User: A phenylalanine on a loop marks this site on the target, a Streptomyces protein of peptidase inhibitor family I36. How does my 64-residue minibinder meet it?

Target: MAGAWGVVGSAPAVSAEPGCEIRENSPHADWGGMSFPIDLYCTNTPGDVTSQSFFGSPVTGRMTKTTSWFVCWKIGAPHSGKNSVWYYTKGDEVVNNPGQQGWGYMPASALGTTKAPFPGLRKCSWG

Starting binder: SSEEEKKGWIAYLKMLEEMLKMIDKELKNAKDNGMSEEDVRELREFRKDVEEEYEYAKKKLGKL

Reply: Every structure and binding outcome here comes from computation, not experiment. On binder helix 1, Trp9 and Tyr12 lie against that phenylalanine, target Phe54, while Met15 and Met19 cover target Pro78. On helix 2, Phe46, Asp49 and Glu53 meet target Ile75, on a strand. Binder Asp49 and Glu52 form salt bridges with target Lys123, and binder Glu53 with target Lys74.

User: The first trial is M15F with D49A. Gain, loss or neutral for binding?

Reply: A large predicted loss. Binder Met15 rests on target Ala77 and Pro78, and binder Asp49 pairs with target Lys123. A rigid ring may fit that loop poorly, and alanine gives up the charge, but the variant has no reliable placement to separate these effects.

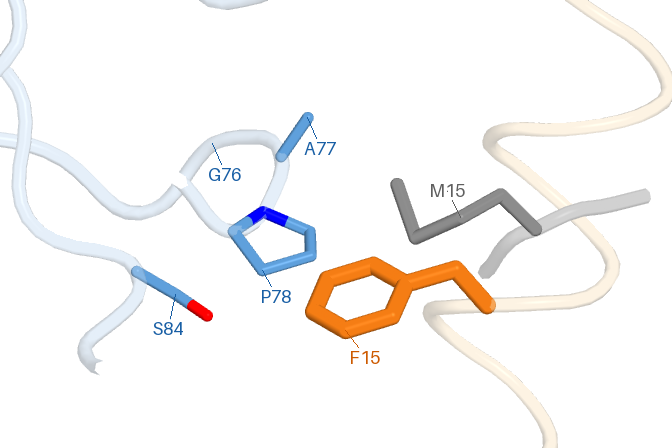
M15F beside target Ala77 and Pro78, with the old side chain gray, the new one orange and target residues blue. In every panel, a dashed line is a polar contact in that particular model; the discussion ignores those that don't recur across predictions.

User: Do E26A and E42S make the association less stable?

Reply: Yes, it is predicted to be less stable. Neither glutamate has a lasting target contact. The binder now sits differently, with Ala26 against target Phe54 and Gly56, and Ser42 hydrogen-bonded to the backbone of target Pro78. These new contacts apparently do not make up for leaving the original arrangement.

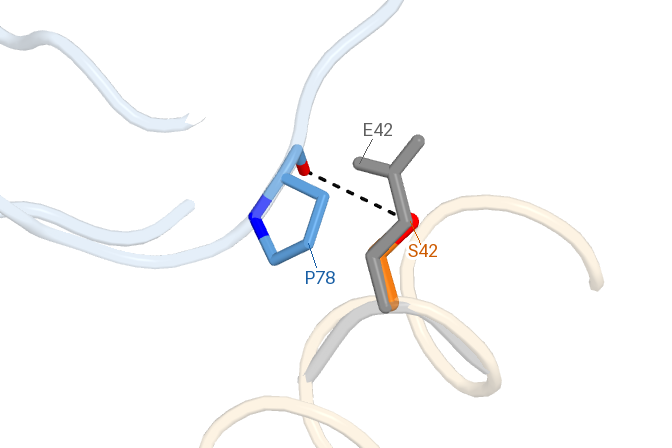
E42S near target Pro78, with the old binder laid onto the new pose.

User: Do E5Y and G8A weaken the interaction?

Reply: No, the modelled interaction tightens, and this becomes the running best. On helix 1, Glu5 holds no steady contact and Gly8 only grazes target Phe54. Now Tyr5 lies against target Ser57 and Pro58, and Ala8 against target Gly56. Both add nonpolar surface along that loop, so either could be responsible. Binder Asp49 also gains packing against target Lys123.

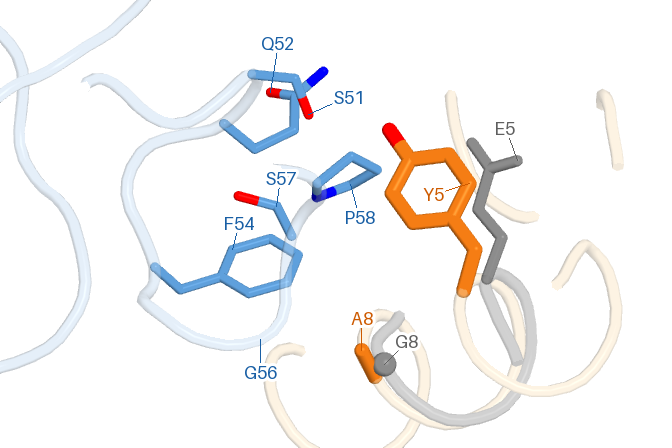
E5Y and G8A beside target Phe54, Gly56, Ser57 and Pro58.

User: How would you label E26S with F46V?

Reply: A predicted loss. Binder Phe46 reaches target Ile75 and Ser84, whereas valine, shorter and less suited to a helix, keeps neither contact. The binder shifts, and its Tyr12 loses a hydrogen bond to target Ser53. Binder position 26 stays uninvolved, making F46V the likelier cause.

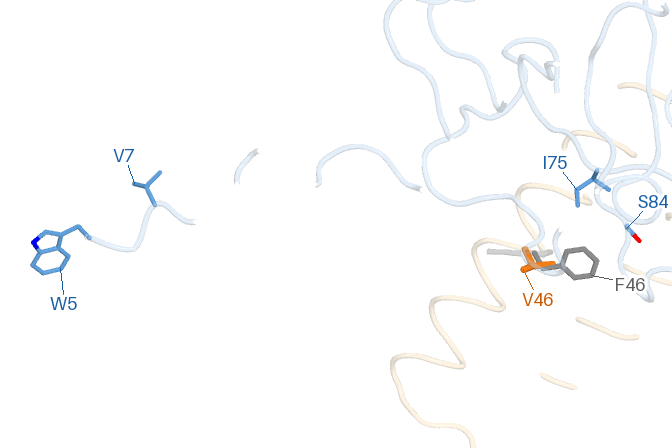
F46V near target Ile75 and Ser84.

User: Is the association less stable with F46H and K60L?

Reply: No, it is computed to be more stable, and both replacements carry forward. Binder His46 only brushes target Ile75, but binder Val50 now packs there, perhaps compensating for the lost phenylalanine. Binder position 60 skims target Gln52 as either lysine or leucine, so the contacts explain the gain only partly.

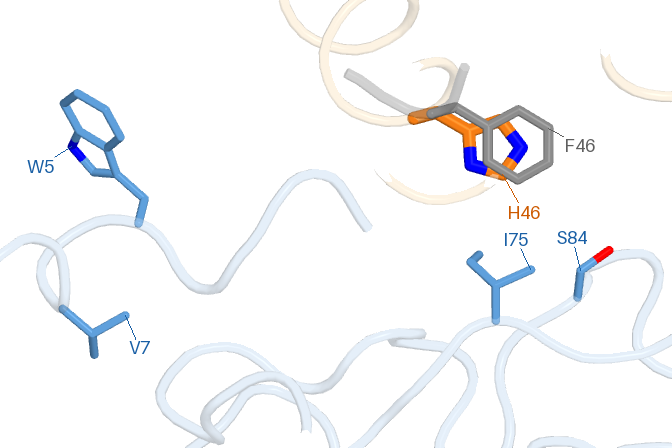
F46H near target Ile75 and Ser84.

User: Do W9N and E53Y weaken the interaction?

Reply: Yes, the prediction is much weaker. Binder Trp9 no longer covers target Gln52 and Phe54, and the bridge from binder Glu53 to target Lys74 disappears. The binder settles differently, its Tyr53 hydrogen-bonding to target Trp31 and leaning on target Tyr88 and Trp126, while its Asn9 makes only glancing contact.

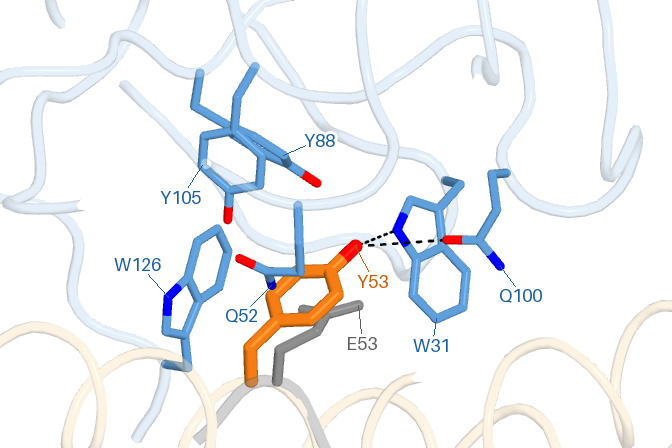
E53Y among target Trp31, Tyr88 and Trp126, with the old binder laid onto the new pose.

User: Y12W with E53N: gain, loss or neutral?

Reply: A large computed loss, with no dependable binding position. In the running best, Tyr12 fits against target Phe54, Gly76 and Ala77. Tryptophan may be too bulky there, and neutral asparagine cannot keep the salt bridge to target Lys74.

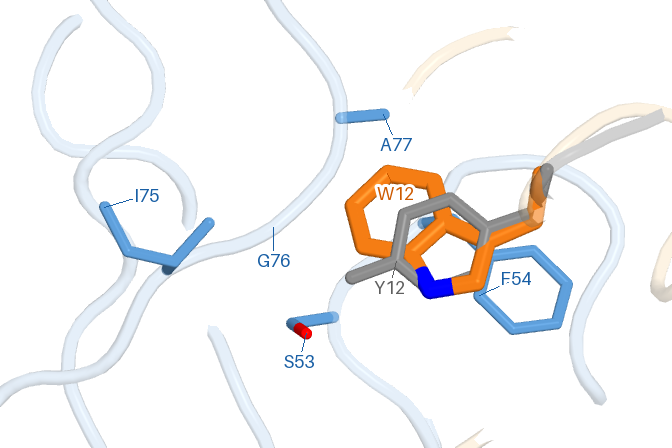
Y12W near target Phe54, Gly76 and Ala77, with the variant laid onto the earlier pose.

User: Do W9T, E45Q and E51Q destabilize the association?

Reply: No, predicted stability rises, giving a new running best. Binder Thr9 keeps contact with target Phe54 but leaves target Gln52, which now hydrogen-bonds to binder Tyr5 and Tyr56. Removing the bulky tryptophan may give those tyrosines access. Binder Asp49 loses its contact with target Trp73. Binder positions 45 and 51 make no steady contact before or after, though shedding their charges could contribute.

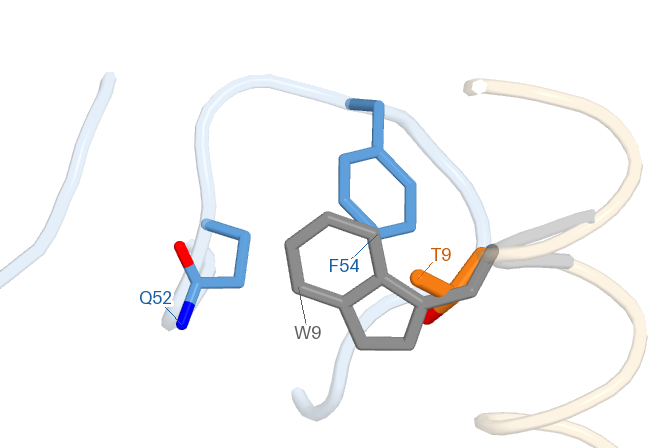
W9T beside target Gln52 and Phe54.

User: Is the interaction weaker with D49F, E52Q and E53A?

Reply: Yes, it is predicted to be far weaker, and the binder cannot be placed reliably. These helix 2 acids face target Lys74, Ile75 and Lys123. Neutralizing them together probably removes the charge match with those lysines.

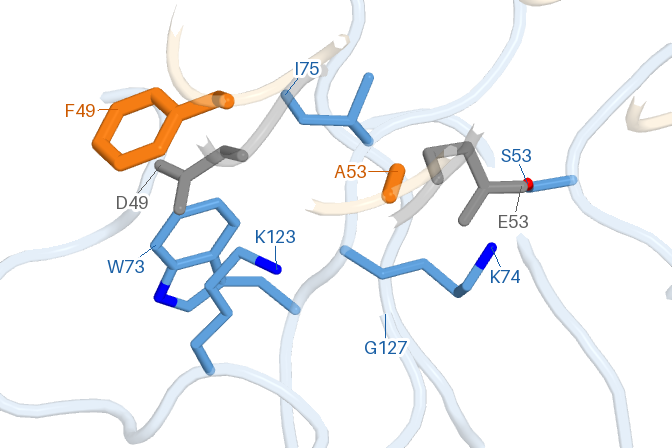
D49F and E53A near target Lys74, Ile75 and Lys123.

User: What label fits Y12A, E52I and Y56F?

Reply: Loss, and a large one in the prediction, which finds no convincing arrangement. Alanine removes the ring against target Phe54, isoleucine cannot pair with target Lys123, and phenylalanine lacks the hydroxyl to bond with target Gln52. Any of these could matter.

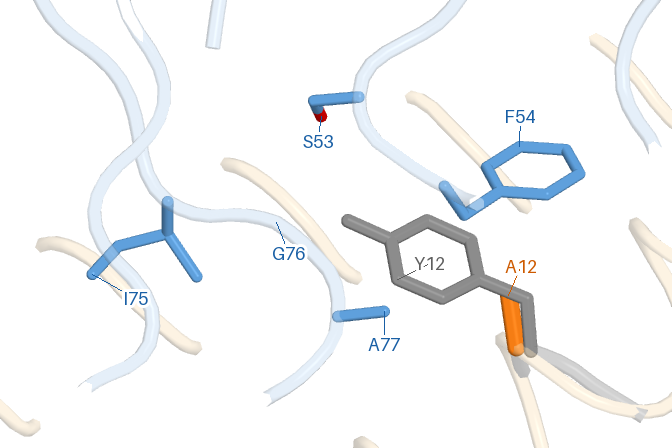
Y12A near target Phe54, Gly76 and Ala77, with the variant laid onto the earlier pose.

User: Do L16P and E53Q make the complex less stable?

Reply: Yes, much less stable as modelled, with its geometry uncertain. Binder Leu16 hardly reaches target Ile75, but proline could disrupt helix 1. Glutamine keeps the size of binder Glu53 while dropping the charge that pairs with target Lys74.

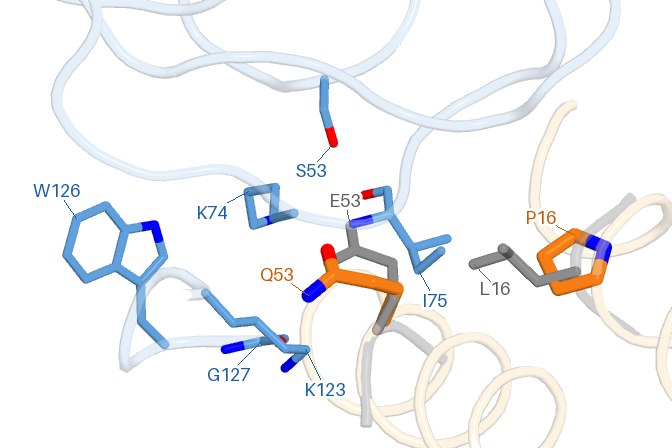
E53Q and L16P near target Lys74 and Ile75, with the variant laid onto the earlier pose.

User: Do Y5T and M19H loosen the interaction?

Reply: Yes, it is expected to weaken greatly. Binder Tyr5 spans target Gln52, Phe54, Ser57 and Pro58, of which the small threonine keeps only Pro58. Binder Met19 covers target Pro78, whereas the more polar histidine merely grazes target Ser84. Binder Val50 also comes away from target Ile75.

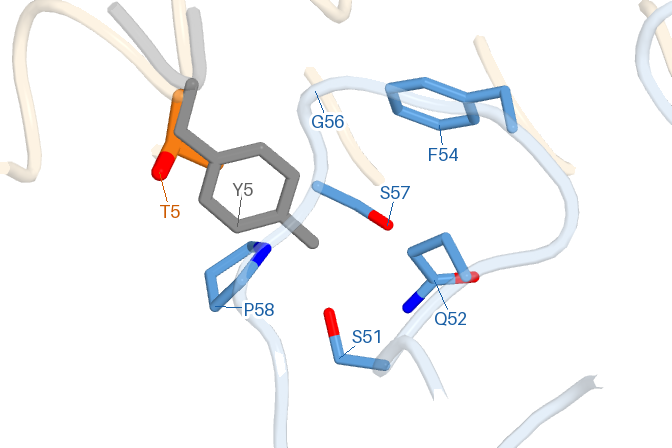
Y5T beside target Gln52, Phe54, Ser57 and Pro58.

User: Is A8M with E53D a gain, a loss or neutral?

Reply: A large predicted loss, without a trustworthy placement. Binder Ala8 sits against target Phe54 and Gly56, where methionine may not fit. Aspartate retains the charge of binder Glu53 but may be too short to reach target Lys74.

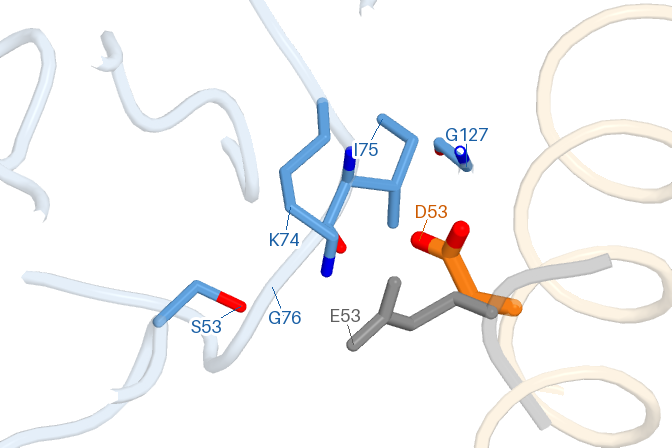
E53D near target Lys74 and Ile75.

User: Does the association become less stable with Y5R, E52R and L60I?

Reply: Yes, computed stability falls sharply, and no clear binding mode emerges. Binder Arg5 gives up the ring along the target's Phe54 loop, and binder Arg52 would put a like charge opposite target Lys123. Binder Leu60 by now rests on target Gln52 and Phe54, a fit that isoleucine's different branching may disturb.

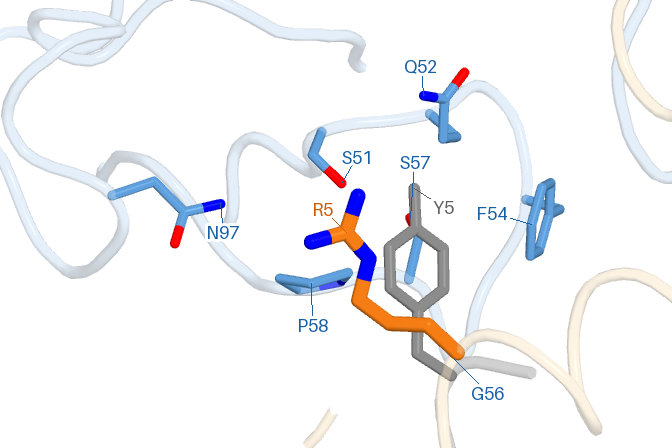
Y5R near target Gln52, Phe54 and Pro58, with the variant laid onto the earlier pose.

User: Do D49W and E53L weaken binding?

Reply: Yes, greatly, according to the prediction, which leaves the binder's position unresolved. Both acids lie against target Ile75, which might seem to invite hydrophobic side chains. But they also meet target Lys123 and Lys74, so charge probably matters more than added nonpolar bulk.

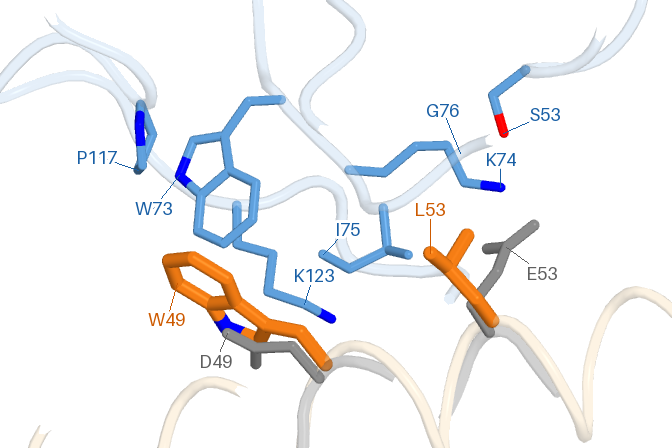
D49W and E53L near target Lys74, Ile75 and Lys123, with the variant laid onto the earlier pose.

User: And A8G with T9L: gain, loss or neutral?

Reply: A predicted loss. Without its methyl group, binder position 8 leaves target Gly56 and scarcely meets target Phe54. Binder Leu9 still contacts that ring, but binder Leu60 no longer does, and binder Tyr5 and Tyr56 lose their hydrogen bonds to target Gln52. Leucine, like tryptophan, may crowd them out.

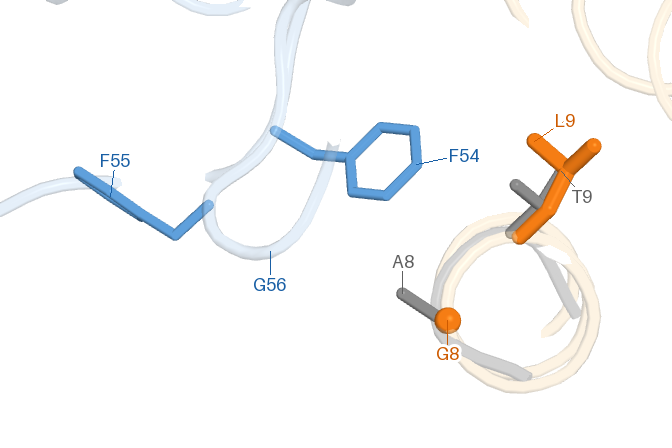
A8G and T9L beside target Phe54, Phe55 and Gly56.

User: Which design is best overall?

Reply: The one carrying E5Y, G8A, W9T, E45Q, F46H, E51Q and K60L. It is predicted to bind far better than the start, with a confidently modelled interface.

Final binder: SSEEYKKATIAYLKMLEEMLKMIDKELKNAKDNGMSEEDVRELRQHRKDVQEEYEYAKKLLGKL

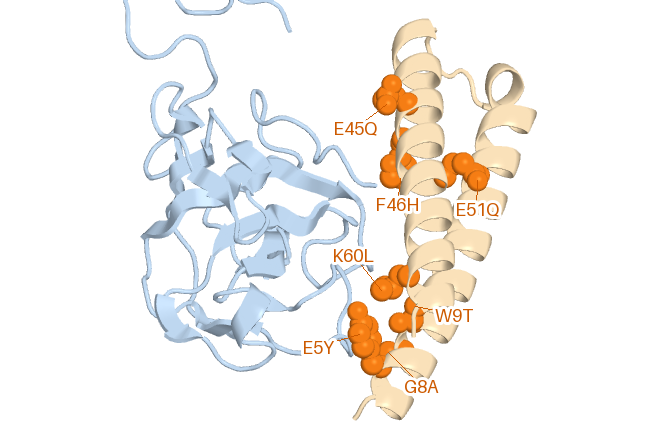
The final complex, with the target pale blue, the binder pale orange and side chains that differ from the start as orange spheres.

User: What does this target want from a binder?

Reply: Replacements always come in groups here, so individual preferences are inferences. Around target Phe54 and Gln52, the predictions favor tyrosines at binder positions 5, 12 and 56, compact alanine and threonine at 8 and 9, and leucine at 60. They favor keeping flexible, nonpolar binder Met15 and Met19 over target Pro78.

On helix 2, they favor Val50 against target Ile75, with histidine tolerated at 46, and acids at 49, 52 and 53 facing the target's lysines. Every trial replacing binder Glu53 fares far worse, even with aspartate. The predictions argue against neutralizing or reversing those charges, replacing the tyrosines, adding bulk at 8 or 9, or putting proline in helix 1.